The binder covered a surface where an exposed β-strand runs between helices, with an adjoining loop and a mix of nonpolar and charged side chains. This surface belongs to a Lon proteolytic domain-containing protein from flowering plants (Mesangiospermae), and the sequence used may represent just one domain of it.

Target sequence: MISSFLEFPIPNNVAFIGEIGLGGELRMVPKMEKRVSTVAKLGYKKCVVPKLAEKSLEGLDFGEIEILACKNLKEVINTVFVADG

The starting design was a 65-residue minibinder: SEEEWRVRTKRGNRGIMTLRFDEDGWHVVEVRLKSGTAVLVEFPSPESAPAAMRLAMAMVNALDQ

Here is the predicted structure of the unmutated complex.
Amino acid sequence: MISSFLEFPIPNNVAFIGEIGLGGELRMVPKMEKRVSTVAKLGYKKCVVPKLAEKSLEGLDFGEIEILACKNLKEVINTVFVADG
Amino acid sequence: SEEEWRVRTKRGNRGIMTLRFDEDGWHVVEVRLKSGTAVLVEFPSPESAPAAMRLAMAMVNALDQ
Repeated sequence: MISSFLEFPIPNNVAFIGEIGLGGELRMVPKMEKRVSTVAKLGYKKCVVPKLAEKSLEGLDFGEIEILACKNLKEVINTVFVADG
Repeated sequence: SEEEWRVRTKRGNRGIMTLRFDEDGWHVVEVRLKSGTAVLVEFPSPESAPAAMRLAMAMVNALDQ
């Protein structure tokens, strides 16, 4: 388990996975589970996903990453960043 | 393909925005500030790139404390 992760600092980072519609709505993309797993391995602390993907990701273990489900772009900005104040 | 731009946050902090289009159909925009703060937006369609770039800037501005 000795790793070089101790040599590179990872700041508080947020990842987003999804498709953004013209009206700002968030749509699912294929392979949500694999994509979330990938960003978790990259060291992101939070991952925003479309609200409709929330159920498909329930019960899965991605480690320490926090999964945040949002319906649209406005909700992403107002909920993800303001709520943790 | 891969494109890079210099960007600044609202507070004036400098960073690099990188836009990468993958032939597997998965595209990424990353904004990384000199401070080390980074955000990543993964999107499935090239026509979503402008929205993804706007989201990445909005996210990094919110994190830029």

All structures here were computed rather than measured, so every effect on binding should be read as a prediction.

In the starting model, the binder's fourth strand paired with the target's strand through backbone hydrogen bonds, from binder L40 to target V14 and F16 and from binder E42 to target F16 and G18. On one side of this pairing, the binder's helix laid L55, M59, A62 and L63 over a nonpolar patch formed by the target's V14, F16, I20, L73 and F81. On the other, binder W26 rested against the target's V29, P30 and R35. Each variant carried one mutation in the binder and was compared with the current lead, initially the starting design.

L40K, in the fourth strand, was predicted to diminish binding. The leucine had supplied backbone hydrogen bonds to the target's V14 and F16 while leaning its side chain on target Y44. With lysine, the complex could not be modeled with confidence, so no new contacts could be assigned. Lysine can make the same backbone bonds, which suggests that the trouble lay in bringing a charge into largely nonpolar surroundings.

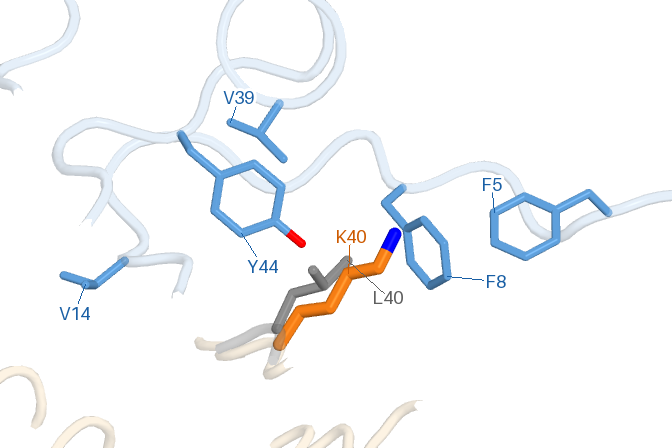
L40K is shown with the target's F5, F8, V14, V39 and Y44, with the old side chain in gray, the new one in orange and target residues in blue. The close-ups each come from a single predicted structure, whose polar contacts are dashed; some don't hold up in repeat predictions, and the text doesn't count them.

With F43W, further along that strand, predicted affinity fell. The phenylalanine had only grazed target G18, and the tryptophan variant had no reliable placement on the target. So slight an original contact does not explain the loss, although the larger ring may have been difficult to accommodate within the binder itself.

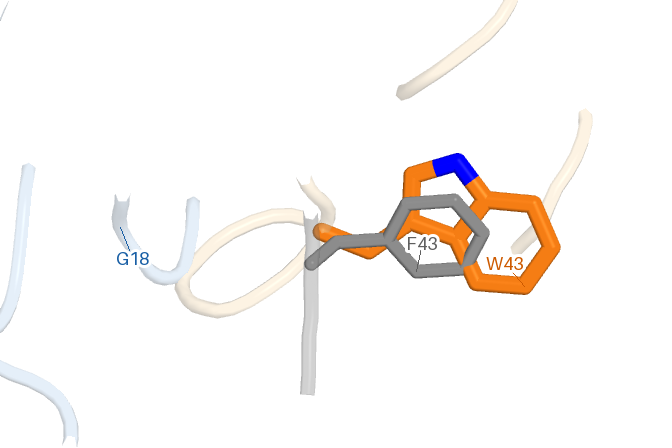
F43W is shown near target G18, with the variant laid onto the earlier design's pose.

W26D, in the third strand, was predicted to be harmful. Tryptophan had spread its broad ring across the target's V29, P30 and R35, whereas aspartate left the binding pose uncertain. An acid might seem a natural partner for R35, but this short side chain could hardly cover the valine and proline as well. The loss of that nonpolar cover was the likely cost.

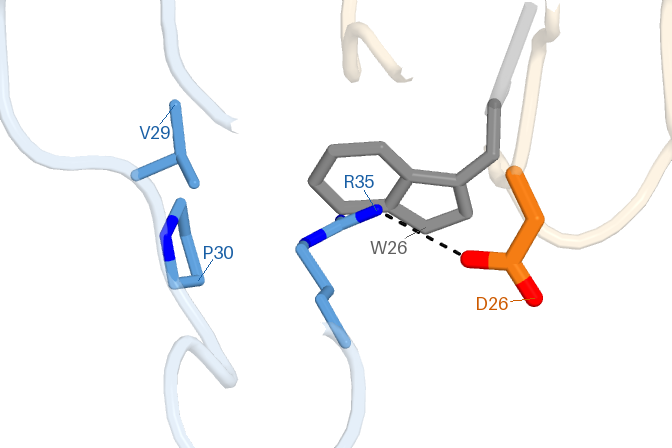
W26D is shown beside the target's V29, P30 and R35.

E42M was predicted to boost binding greatly, and this variant became the current lead. The glutamate, in the paired strand, had formed a salt bridge with target R35. Methionine gave that up but kept the backbone hydrogen bonds to target F16 and G18, stayed against R35 and also reached target I17. Nearby, binder W26 gained contact with I17, and binder D22 and D24 formed their own salt bridges with R35. A plausible reading is that a flexible nonpolar side chain suited this spot beside the strand, while acids elsewhere on the binder could satisfy the arginine's charge.

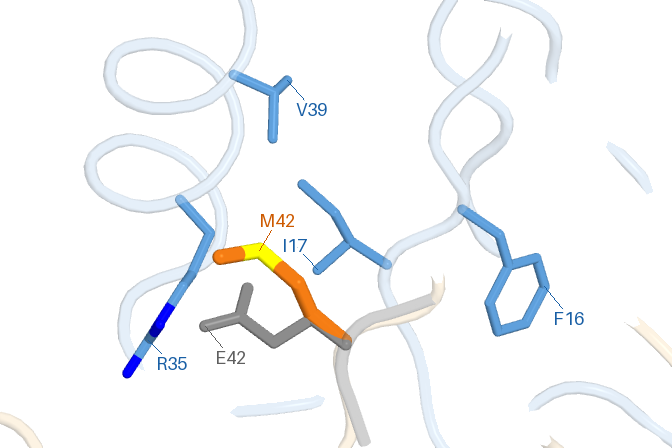
E42M is shown among the target's F16, I17, R35 and V39.

Predicted affinity fell sharply with A51D, in the binder's helix. Alanine had sat against target I20, but aspartate found no lasting partner on the target. Hydrogen bonds from binder R32, A38 and S45 to target N12, N13 and E19, respectively, also disappeared, while binder W26 and T37 picked up contacts with target P30 and N12. A carboxylate is costly to shield from water and gains little from an isoleucine, which may have unsettled the wider interface.

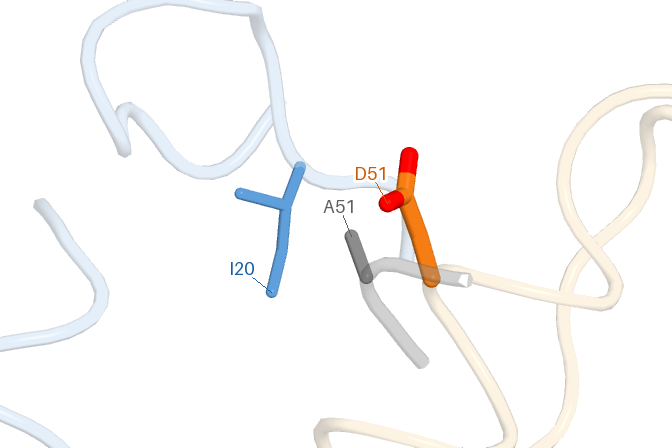
A51D is shown next to target I20.

S48D, near the start of the helix, was predicted to diminish binding severely. Serine had hydrogen-bonded to target E19, and aspartate instead placed a second negative charge close to that glutamate. The backbone hydrogen bond from binder S45 to E19 was lost too, as were the contacts of binder M42 with target R35 and binder A58 with target I77. Exchanging a hydrogen bond for charge repulsion offers a straightforward explanation.

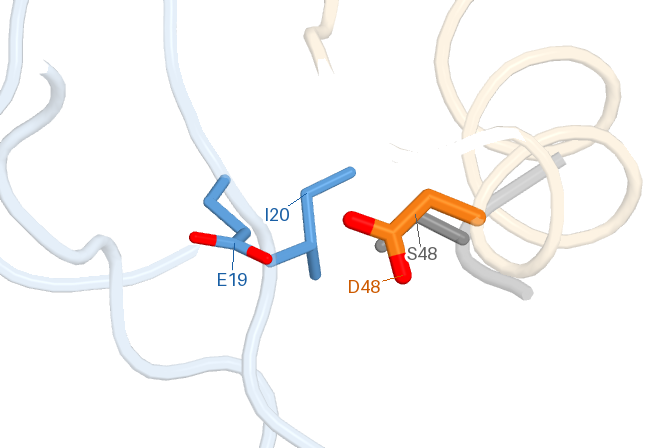
S48D is shown with the target's E19 and I20.

L40E was predicted to be very harmful. Glutamate preserved the backbone bonds to target V14 and F16, remained against target Y44 and even hydrogen-bonded to it, but lost leucine's contact with target A15. Binder S48 gained a bond to the backbone of target I20, while the bonds to target N12 and N13 and the contact of binder M42 with target I17 dropped out. Since both lysine and glutamate fared poorly at position 40, the site appeared to prefer a nonpolar side chain to a charge of either sign.

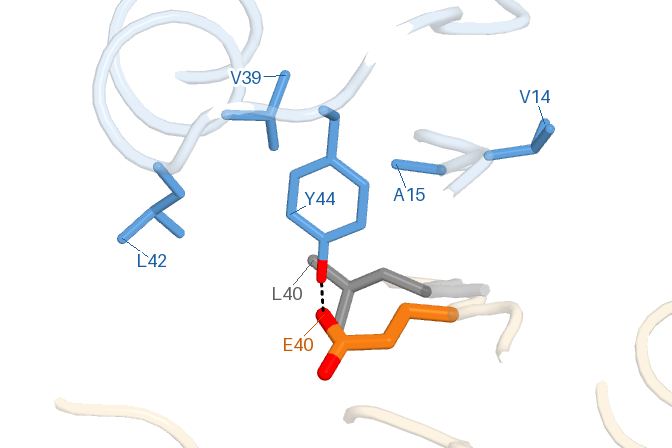
L40E is shown with the target's V14, A15, V39, L42 and Y44.

F43N brought a steep fall in predicted affinity. Like phenylalanine, asparagine only brushed target G18, yet the binder shifted on the target and lost the hydrogen bonds made by its R32, A38 and S45. The direct contacts of position 43 do not account for this. The phenyl ring may have supported the binder's own structure in a way that a small polar group could not.

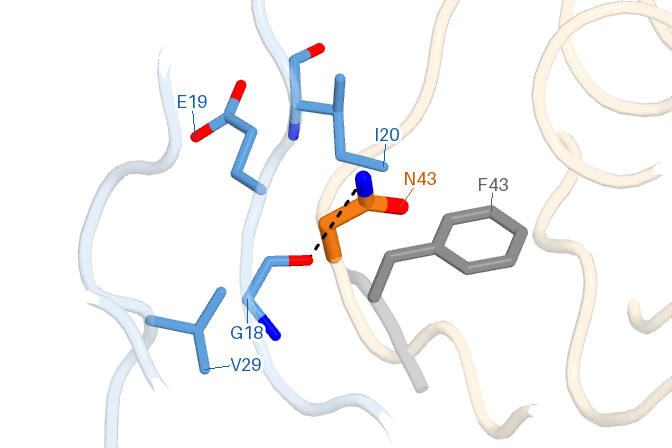
F43N is shown near the target's G18, E19, I20 and V29.

L55E, in the middle of the helix, was predicted to diminish binding greatly. Leucine had touched both F16 on the target's strand and L73 on a target helix, and with glutamate no dependable pose emerged. The mutation probably placed a charge where the two proteins needed to bring nonpolar surfaces together and exclude water.

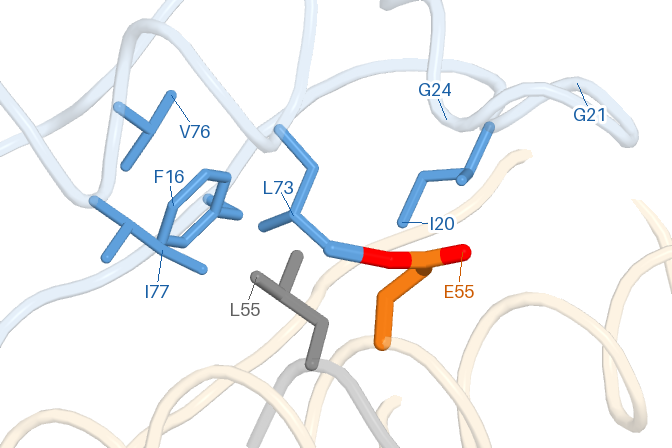
L55E is shown among the target's F16, I20, G21, G24, L73, V76 and I77.

Predicted affinity rose with A52L, one helical turn before L55. Alanine had hardly reached target I20, whereas leucine settled against both I20 and F16, apparently filling spare room at the edge of the nonpolar patch. Binder L63 also gained contact with target N12, binder W26 traded target I17 for P30, binder R32 lost its bond to N12, and binder A38 altered its hydrogen bonding to target N13. This variant became the current lead, carrying E42M and A52L forward.

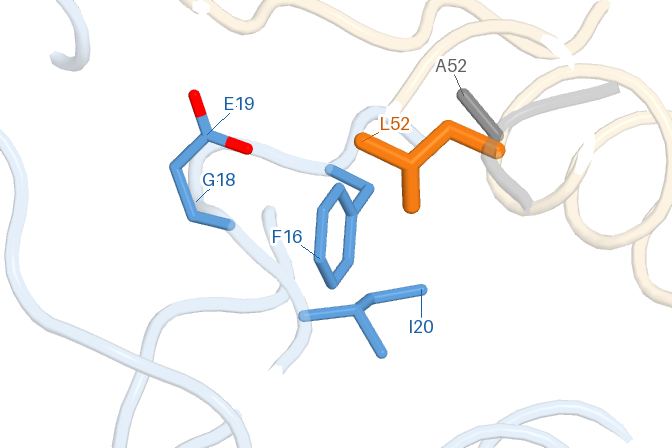
A52L is shown with the target's F16, G18, E19 and I20.

F43W, now made in this lead, was predicted to be strongly harmful. Phenylalanine had lightly touched target G18 and E19. Tryptophan made fuller contact with E19, but binder A58 lost its contact with target I77. These modest changes do not readily explain so large a decline, though its direction agreed with the result in the starting design.

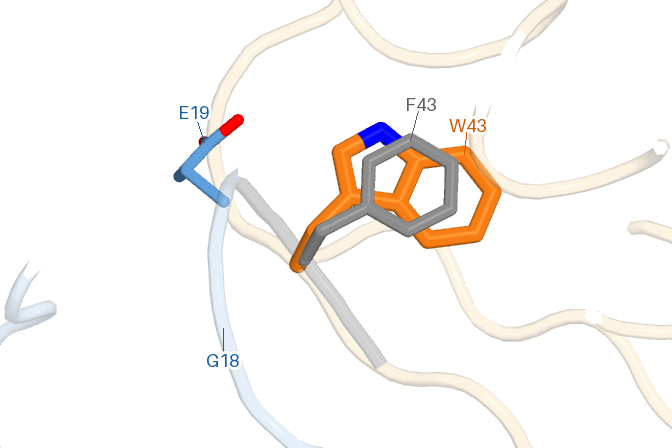
F43W is shown beside the target's G18 and E19.

P44R, in the loop between the fourth strand and the helix, was predicted to diminish binding. Proline had rested on target E19 and V29. Arginine kept the V29 contact and made a backbone hydrogen bond to E19, but no salt bridge with it. Binder W26 moved from target P30 to I17 and binder M42 reached target V39, while binder A58 and M59 lost touch with target I77 and V76. Proline restricts the backbone, so its removal may have loosened the turn that positioned the helix.

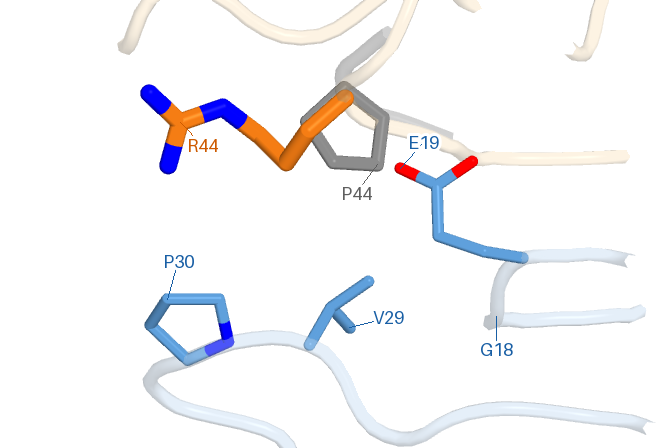
P44R is shown with the target's G18, E19, V29 and P30.

With F43V, predicted affinity fell substantially. Valine sat more closely against target G18 than phenylalanine had, and there were new contacts with target I17 and I20 elsewhere. However, binder S45 and S48 lost their hydrogen bonds to target E19, and binder M42 parted from target R35. Larger, polar and smaller nonpolar replacements had now all fared worse than F43. This suggested a specific fit for phenylalanine, perhaps in holding the neighboring loop and helix in place.

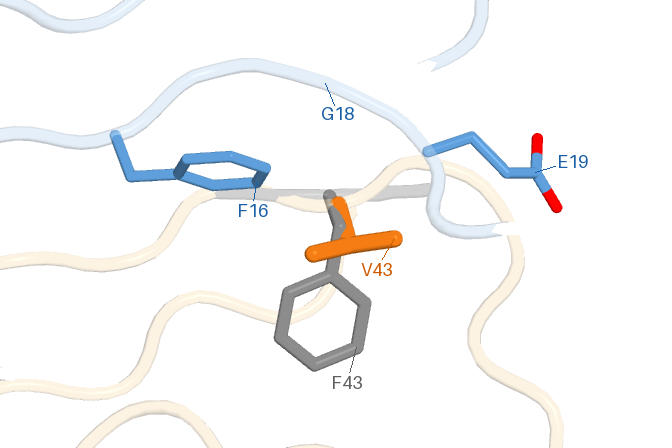
F43V is shown near the target's F16, G18 and E19.

M42E, which restored the original residue, was predicted to diminish binding greatly. The backbone bonds to target F16 and G18 persisted, methionine's close contact with target R35 gave way to a salt bridge, and binder W26 gained contact with target I17. Methionine was therefore favored over glutamate with either alanine or leucine at position 52. The salt bridge probably did not repay the cost of drawing a carboxylate partly out of water.

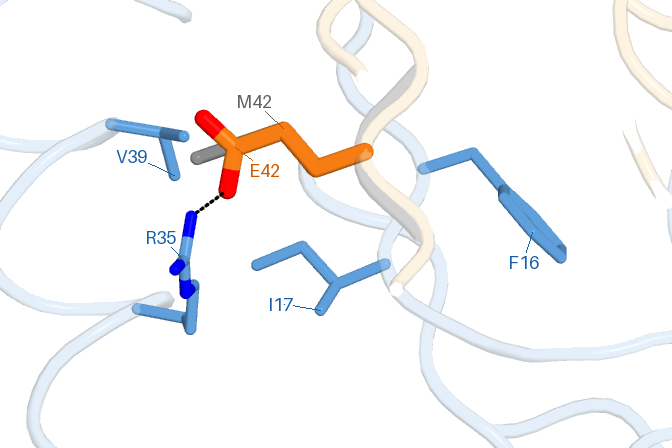
M42E is shown among the target's F16, I17, R35 and V39.

L40E, repeated with L52 present, was again predicted to be very harmful. As before, glutamate retained the strand pairing and hydrogen-bonded to target Y44 but gave up target A15. This time the binder also lost contacts with target R35, V76 and I77, while gaining others with I17 and V39. The surrounding changes differed between the two backgrounds, leaving the replacement of leucine by a charge as the likeliest common cause.

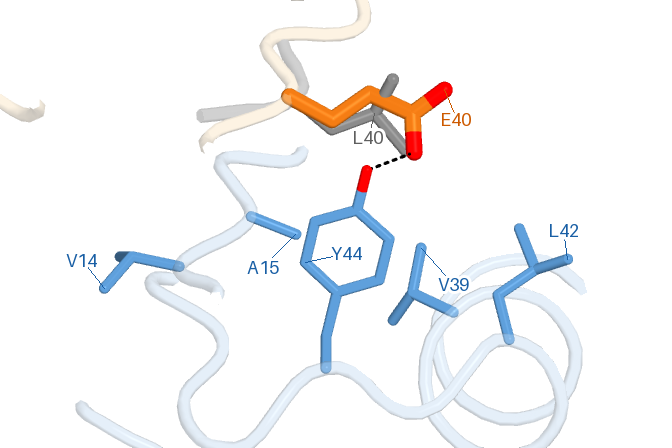
L40E is shown beside the target's V14, A15, V39, L42 and Y44.

Predicted affinity fell with L52F. Phenylalanine kept leucine's contacts with target F16 and I20 and extended to E19, and binder M42 regained target I17. The added contacts do not explain the decline. Perhaps leucine already filled the space that alanine had left, and a rigid ring beside a glutamate was a poorer fit.

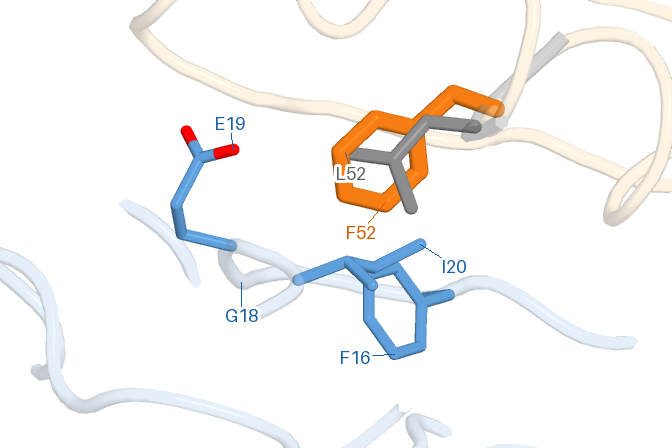
L52F is shown with the target's F16, G18, E19 and I20.

V39L, in the fourth strand, was predicted to be harmful. Valine had only skimmed target V14 and Y44. Leucine pressed more closely on V14, but binder M59 lost its own contact with that residue. The longer side chain may have displaced a useful neighbor, and leucine is also generally less inclined than valine to form a β-strand.

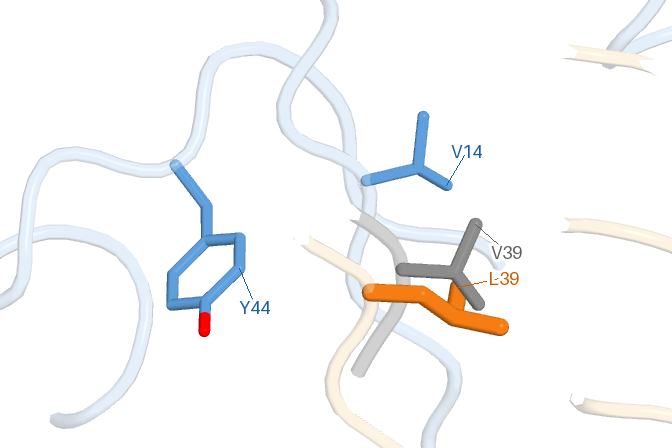
V39L is shown next to the target's V14 and Y44.

The best design overall combined E42M and A52L. It had a confidently modeled interface and was predicted to bind far better than the starting design.

Final sequence: SEEEWRVRTKRGNRGIMTLRFDEDGWHVVEVRLKSGTAVLVMFPSPESAPALMRLAMAMVNALDQ

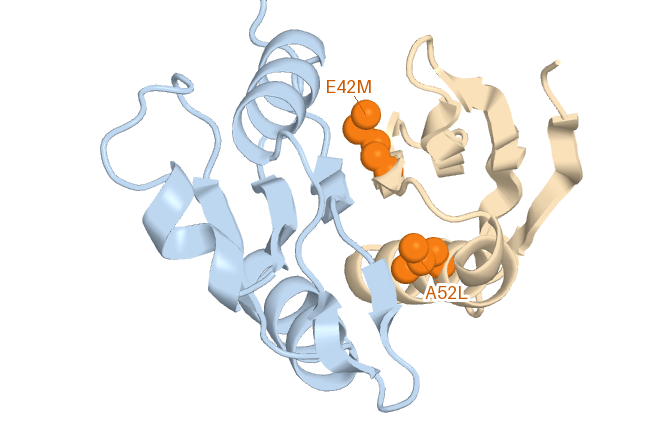
The whole final complex is shown with the target in pale blue, the binder in pale orange and the side chains changed by E42M and A52L as orange spheres.

For this target, the predictions favored a strand paired along the target's V14 to G18, with nonpolar side chains at the two main pairing positions: leucine at binder position 40, against target A15 and Y44, and methionine at 42, beside target R35. They also favored aliphatic residues on the helix, with L52 against target F16 and I20, L55 against F16 and L73, and a small alanine at 51. Binder A58, M59, A62 and L63 extended this cover over target V14, V76, I77, V80 and F81 in the model, although they were never varied. Binder W26 was preferred over an acid for covering target V29, P30 and R35, and V39, F43 and P44 each did better than the replacements tried.

The favored design kept its polar contacts around this nonpolar center, with binder S45 and S48 hydrogen-bonding to target E19 and binder D22 and D24 pairing with target R35, D24 also reaching K34. The predictions argued against a charge at binder position 40, acids at 26, 42, 48, 51 or 55, and extra bulk beyond valine at 39, phenylalanine at 43 or leucine at 52, even where the replacement offered a new contact.